Q: The target is a bacterial thioredoxin-like fold domain-containing protein: MEIRVLGPGCPPCDMLMQRTMAVLSELGIRADIRHVTDIAAIADYGVVSTPALIIDGVVKSVGSVPSPDRIAGWLDEATRERGEGED

The starting binder is a nanobody, numbered sequentially: QVQLQESGGGLVQAGGSLRLSCAASGTISRLNLMGWYRQAPGKERELVAGITSNGITAYADSVKGRFTISRDNAKNTVYLQMNSLKPEDTAVYYCAVFLLGRRAYTPDDEYWGQGTQVTVSS

In silico complex, binder last:
């Protein structure tokens, strides 16, 4: 599972990263998690605002820090899609 | 309730390596996130790397492949191995511990070190 948090180093971006890691830890899900702060790199994702949460290349949220329950739902969905359609 | 002791900063030439250590003591929840943040003059603090007590890691994209975070759960100690250092890595590096639980993360469960200076000369 690939996870990207986009945003120039700012408190909401840090909060999104920390919250995402907390939920992953509770669920026991392994992921490649990166915080992307470079403006040119962020622009390549095509998001209109930050912080942004990207799971397996799919934009899940922009411009807010989603609740832990919302993040958990997206992570569970991504796990099922990998298990159903992957190796 | 949680005390953090950082070590390992300093001055190094570009291309060099440093290893940071941070030992946490006090009342630490079983599920926790330890990590390193950095702040350069005139910039916002940014995550460098984090690791949960069950081994989930995260990295800033800018340090991918150069920095490695690890931890010793028996000692509640986190390490940051920094290789191939660049002048852009110059910053104050802060150790942080975030106590995790079954509910949403809150700032009341975070603890910060005093910071250690890392200076990479060209």
């Amino acid at each position: 599972m690939e996870i990207r948090v986009l945003g120039p180093g700012c408190p909401p971006c840090d909060m999104l990263m920390q919250r995402t890691m907390a939920v992953l830890s509770e669920l026991g899900i392994r992921a490649d998690i990166r915080h992307v702060t470079d403006i040119a790199a962020i622009a390549d994702y095509g998001v209109v605002s930050t912080p942004a949460l990207i799971i397996d290349g799919v934009v899940k949220s922009v411009g807010s820090v989603p609740s832990p329950d919302r993040i958990a739902g997206w992570l569970d969905e991504a796990t099922r899609e990998r298990g159903e359609g992957e190796d | 309730q949680v005390q953090l002791q950082e070590s390992g900063g300093g001055l190094v030439q570009a291309g060099g390596s440093l290893r940071l250590s941070c030992a946490a003591s006090g009342t630490i929840s079983r599920l926790n996130l330890m990590g390193w943040y950095r702040q350069a003059p005139g910039k916002e603090r940014e995550l460098v790397a984090g690791i949960t007590s069950n081994g989930i890691t995260a990295y800033a994209d800018s340090v991918k492949g150069r920095f490695t975070i690890s931890r010793d759960n028996a000692k509640n100690t986190v390490y940051l191995q920094m290789n191939s250092l660049k002048p852009e890595d110059t910053a104050v590096y802060y150790c942080a511990v975030f106590l995790l639980g079954r509910r949403a993360y809150t700032p009341d469960d975070e603890y910060w070190g005093q910071g250690t200076q890392v200076t990479v000369s060209s």

Where do they meet?

A: Mainly along the target helix spanning Asp14 to Glu26, while binder Tyr59 and Asp61 pair backbones with the target strand at Ile33 and His35. All structures and outcomes here are predicted, not measured.

Q: Take the CDR2 swaps Thr57→Val and Tyr59→Phe. Thr57 grazes target Met21, and Tyr59 holds that strand. Should this variant bind worse?

A: No, it is predicted to bind about the same, so the start remains the incumbent. Phe59 keeps the backbone bonds, which need no hydroxyl.

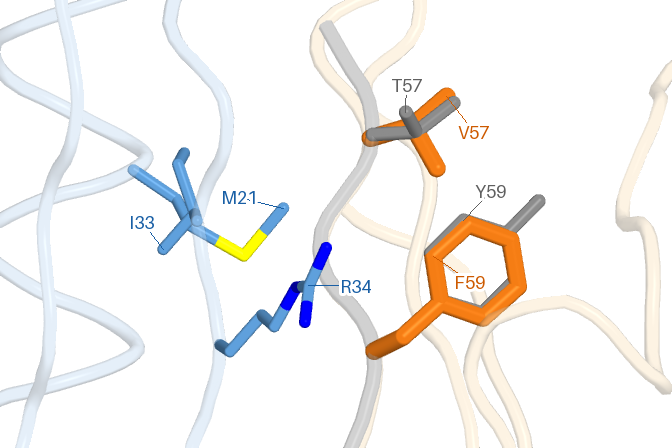
Tyr59→Phe and Thr57→Val (old gray, new orange) beside target Met21, Ile33 and Arg34 (blue). Only one of the repeated predictions is pictured each time, with dashes for its possible hydrogen bonds; the text goes by what most predictions agree on, which may be fewer bonds.

Q: Binder Thr52 rests against target Met21 and Ser25. Does binding survive Thr52→Lys with Thr57→Val intact?

A: No, predicted binding weakens sharply, with no reliable pose. Val57 is tolerated alongside Phe59, so crowding by lysine is the likelier cause.

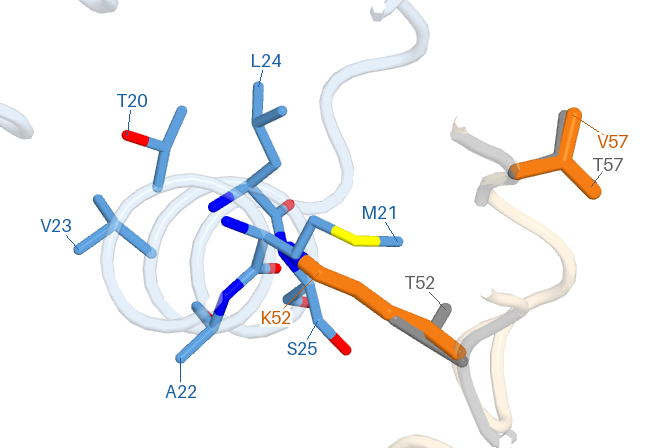
Thr52→Lys and Thr57→Val on the earlier pose, near target Met21 and Ser25.

Q: Binder Asn54 hydrogen-bonds to target Ser25, and Ala104 in CDR3 meets target Pro68. Do Asn54→Lys and Ala104→Val enhance binding?

A: Yes, predicted binding improves, making this the incumbent. Lys54 lies against target Ser25, which now hydrogen-bonds to binder Thr52, while Val104 has no steady partner. These contacts leave the gain unexplained.

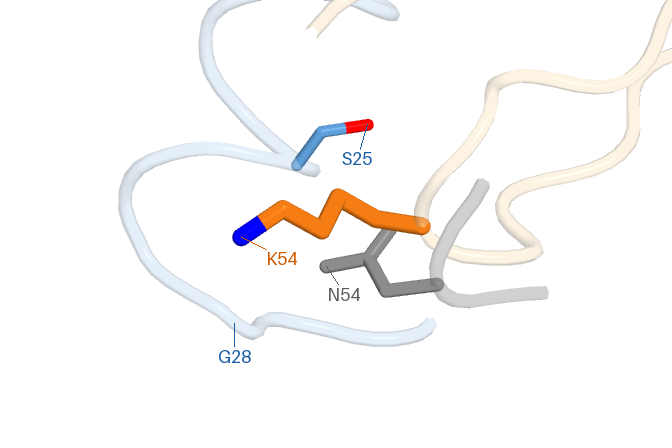
Asn54→Lys beside target Ser25 and Gly28.

Q: Are Arg30→Ser, Thr57→Ile, Phe98→Gln and Leu100→Phe likely to reinforce the interaction? Binder Phe98 touches target Gln18, Leu100 touches target Ala22, and the others touch little.

A: Yes, it is predicted to be reinforced, and all four carry forward. Gln98 keeps its contact, and Phe100 spans target Gln18 and Ala22. The ring may cover the helix better, though its share isn't isolated.

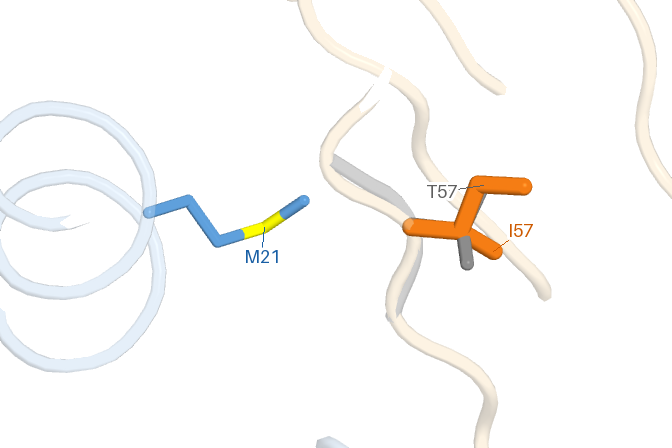
Thr57→Ile beside target Met21.

Q: Binder Ile57 skims target Met21, and Gln98 meets target Gln18. Should Ile57→Leu with Gln98→Thr bind worse?

A: Yes, it is predicted to trail the incumbent. Threonine, perhaps too short, only brushes target Gln18, although binder Glu110 gains a hydrogen bond there.

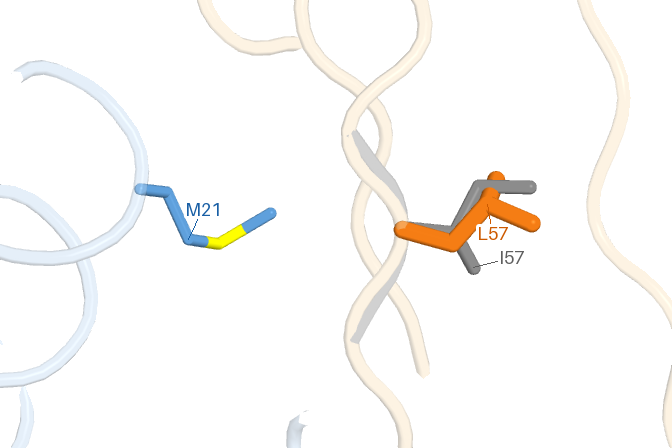
Ile57→Leu beside target Met21.

Q: Binder Ala58 nestles among target Met17, Met21 and Ile33, while Phe100 covers the helix. Does binding survive Ala58→Ile and Phe100→Met?

A: No, modelled binding falls steeply, without a dependable pose. Isoleucine may overfill a space suited to a methyl group.

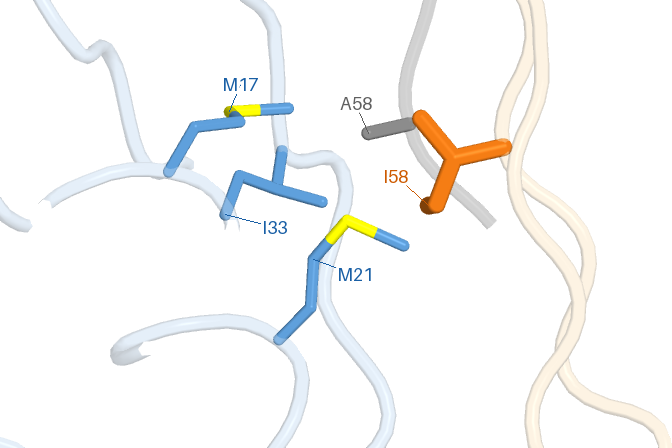
Ala58→Ile among target Met17, Met21 and Ile33.

Q: Do Ile56→Asn and Val104→Asn enhance binding? Ile56 contacts target Met21, Leu24 and Ser25; Val104 grazes target Ala22.

A: No, predicted binding is essentially unaltered, and the incumbent stays. Asn56 hydrogen-bonds to target Ser25, Arg30 and the Ile29 backbone, possibly offsetting lost hydrophobic contact.

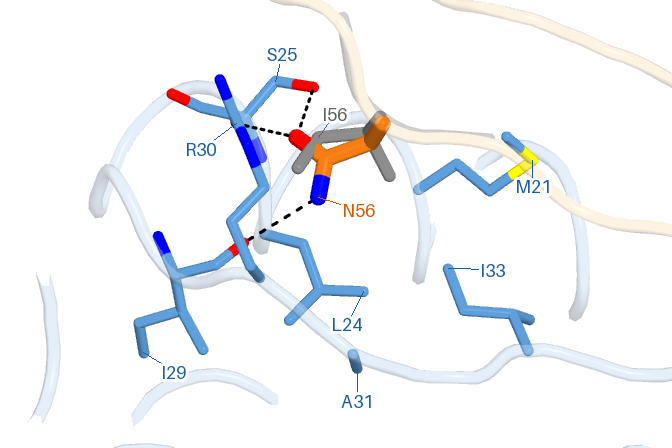
Ile56→Asn near target Leu24, Ser25, Ile29 and Arg30.

Q: Leu31 in CDR1 leans on target Glu26, and binder Thr106 brushes target Arg19. Are Leu31→Ile and Thr106→Asn likely to reinforce the interaction?

A: No, it is predicted to be badly undermined. Neither new residue holds a contact, and binder Phe100 leaves target Ala22. Altered branching at 31 might unsettle neighboring loops.

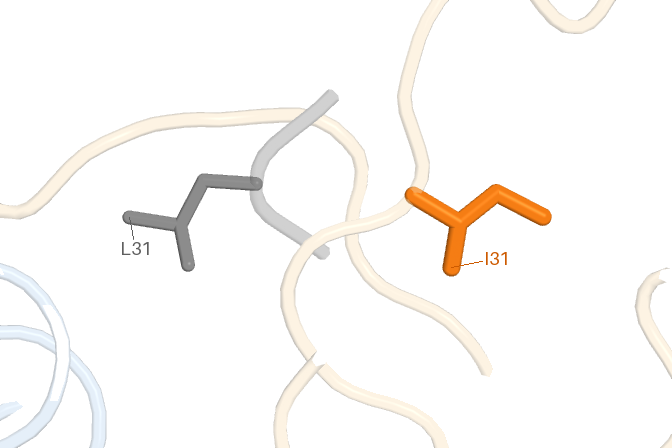
Leu31→Ile, with the old binder laid onto the new pose.

Q: Should Ile56→Trp with Glu110→His bind worse? Ile56 sits against target Met21, Leu24 and Ser25; Glu110 just reaches target Gln18.

A: Yes, far worse in the prediction, which finds no convincing pose. Tryptophan may be too bulky where isoleucine and asparagine fit.

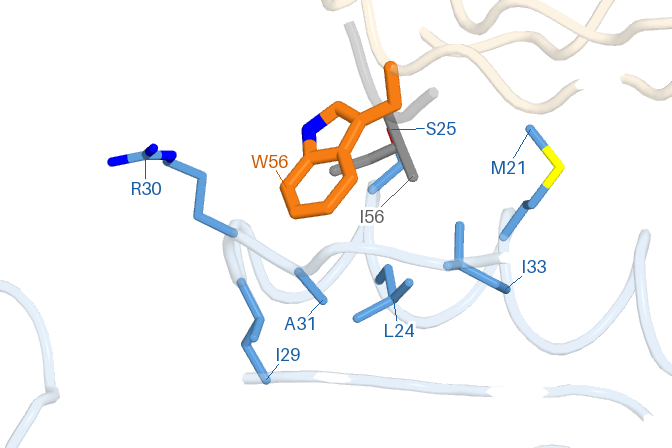
Ile56→Trp near target Met21, Leu24 and Ser25.

Q: Does binding survive Thr52→Ile, Tyr105→Leu, Thr106→Lys and Glu110→Asp? Thr52 bonds to target Ser25, Tyr105 covers target Val23 and Pro68, and the others touch lightly.

A: No, computed binding weakens greatly. Ile52 lacks the bonding hydroxyl and Leu105 loses both of tyrosine's partners; either could contribute.

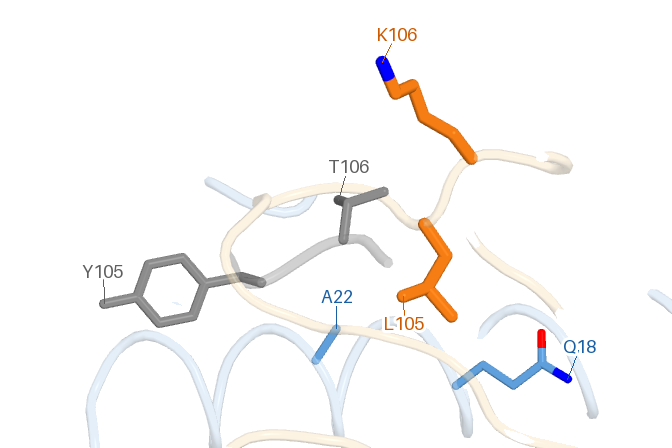
Tyr105→Leu and Thr106→Lys near target Gln18 and Ala22, overlaid on the new pose.

Q: Do Ile51→Val, Ile57→Val, Phe100→Leu and Glu110→Leu enhance binding? Only Phe100 has substantial contacts, with target Gln18 and Ala22.

A: No, they reduce predicted binding. The pose shifts, Leu100 disengages, and binder Leu33 and Leu47 lose target Met21 and Met17, respectively. Smaller side chains plausibly loosen the fit.

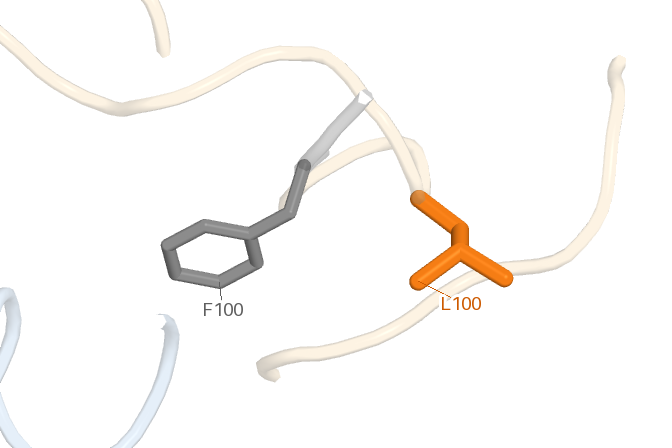
Phe100→Leu, with the old binder laid onto the new pose.

Q: Are Ile51→Ser, Tyr59→Leu, Phe100→Met and Tyr105→Asp likely to reinforce the interaction? Ile51 grazes target Met21; the aromatics meet the target's strand, helix and Pro68.

A: No, a large loss is expected. Leu59 preserves the backbone pairing, but Met100 loses target Gln18 and Asp105 loses target Val23, suggesting the rings supply useful surface.

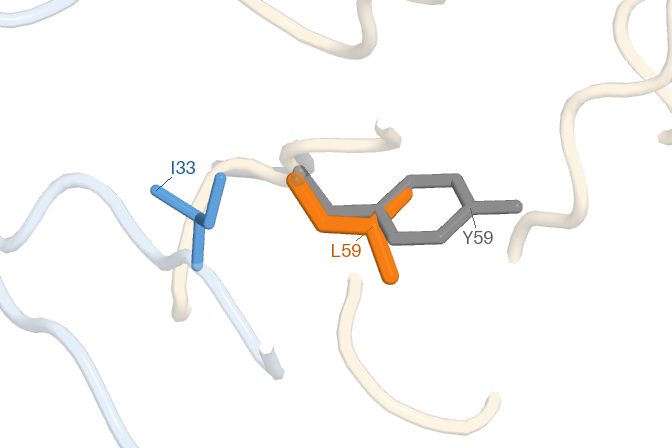
Tyr59→Leu beside target Ile33.

Q: Should Leu31→Arg, Leu33→Phe, Ala58→Leu and Tyr59→Phe worsen binding? Leu31 meets target Glu26, Leu33 and Ala58 share target Met21, and Tyr59 pairs with the strand.

A: Yes, predicted binding is far worse, with no trustworthy pose. Enlarging two neighbors of target Met21 probably crowds it.

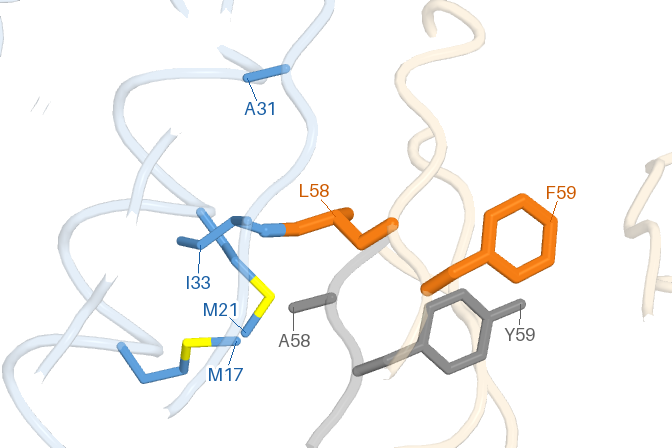
Ala58→Leu and Tyr59→Phe near target Met17, Met21 and Ile33.

Q: Does binding survive Thr52→Ser and Tyr105→Glu intact? Thr52 contacts target Met21 and Ser25; Tyr105 covers target Val23 and Pro68.

A: Yes, and it is predicted to improve, giving a new incumbent. Ser52 keeps the hydrogen bond to target Ser25. Glu105 lies against target Arg19 and Pro68, with a backbone hydrogen bond to the arginine, and binder Val104 settles onto target Ala22 and Pro68. Negative charge near arginine may help seat CDR3, though no salt bridge appears.

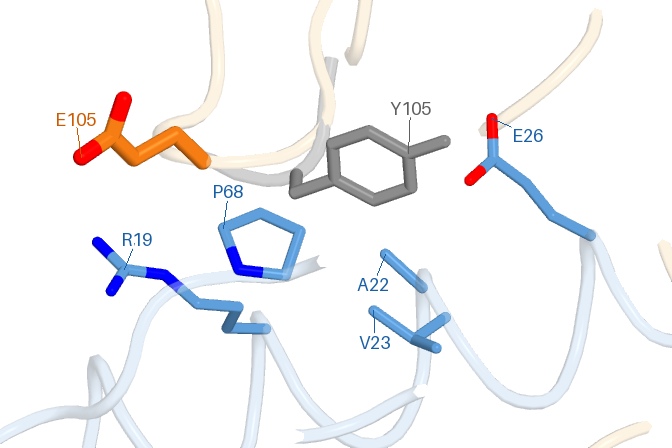
Tyr105→Glu near target Arg19, Val23 and Pro68.

Q: Binder Phe100 covers target Gln18 and Ala22, and Glu105 holds target Arg19. Do Phe100→Leu and Glu105→Tyr enhance binding?

A: No, they greatly reduce modelled binding. Leu100 retains only target Ala22, Tyr105 hardly touches the target, and binder Val104 loses its contacts. These CDR3 residues may seat one another.

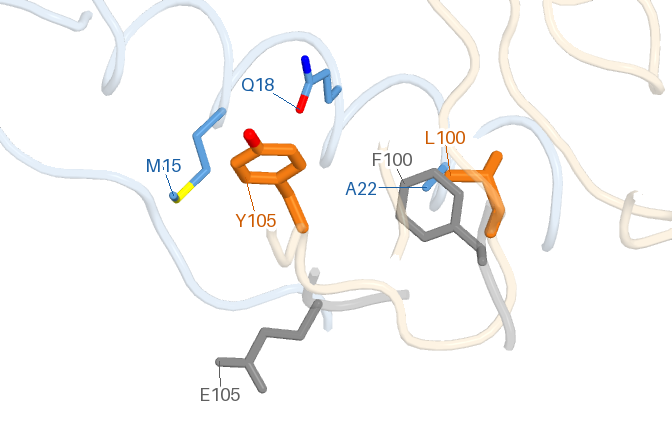
Glu105→Tyr and Phe100→Leu near target Met15, Gln18 and Ala22, overlaid on the new pose.

Q: Binder Gly50 skims target Met21, which Ala58 also touches. Are Gly50→Arg and Ala58→Ile likely to reinforce the interaction?

A: No, it is predicted to suffer heavily. Arg50 forms a salt bridge with target Asp14, but the pose shifts and hydrogen bonds to target Gln18 and Ile33 break. Added bulk probably displaces the binder.

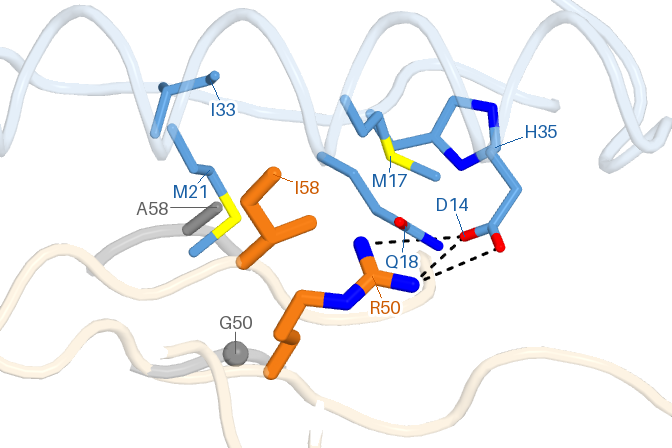
Ala58→Ile and Gly50→Arg near target Asp14, Met17, Met21 and Ile33.

Q: Should Ile56→Leu, Tyr59→Asp, Phe100→Arg and Glu105→Lys worsen binding? Tyr59 pairs with the target strand, and the others line the helix.

A: Yes, predicted binding is far worse. With no credible pose the cause is uncertain, though new positive charges could repel target Arg19.

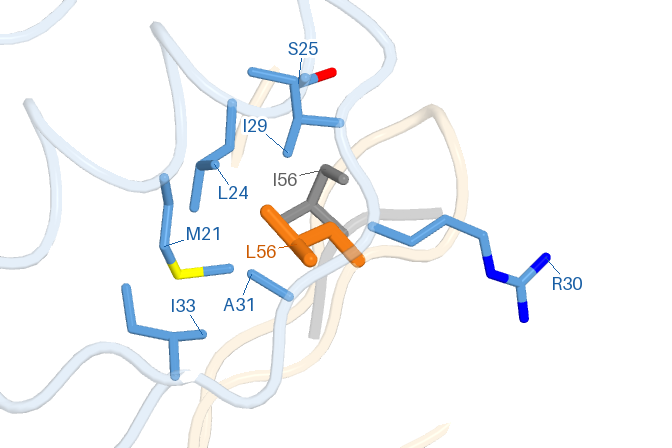
Ile56→Leu near target Met21, Leu24 and Ser25.

Q: Which design comes out best?

A: The one carrying Arg30→Ser, Thr52→Ser, Asn54→Lys, Thr57→Ile, Phe98→Gln, Leu100→Phe, Ala104→Val and Tyr105→Glu. It has a confidently modelled interface and is predicted to bind far better than the start: QVQLQESGGGLVQAGGSLRLSCAASGTISSLNLMGWYRQAPGKERELVAGISSKGIIAYADSVKGRFTISRDNAKNTVYLQMNSLKPEDTAVYYCAVQLFGRRVETPDDEYWGQGTQVTVSS

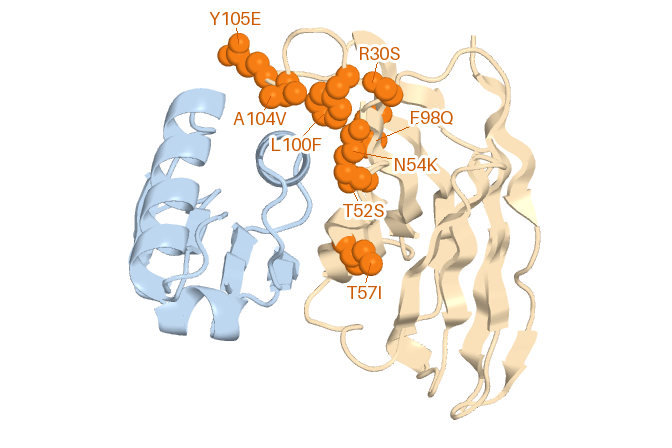
The final complex, with the target pale blue, the binder pale orange and changed side chains as orange spheres.

Q: What does this target want from a binder?

A: The predictions favor a snug hydrophobic fit around target Met17 and Met21, supplied by binder Leu33, Leu47, Ile56 and a small Ala58. Binder residues 59 and 61 hold the target strand through their backbones, and a small hydroxyl side chain at 52 suits target Ser25.

Along the helix, they favor binder Tyr37 and Gln98 at target Gln18, with an aromatic Phe100 reaching target Ala22. Binder Val104 and Glu105 cover target Pro68, with the glutamate beside target Arg19.

They disfavor bulk at binder positions 50, 52 and 58, tryptophan at 56, and replacing Leu31 or Phe100. Every variant combines swaps, so each of these preferences remains an inference.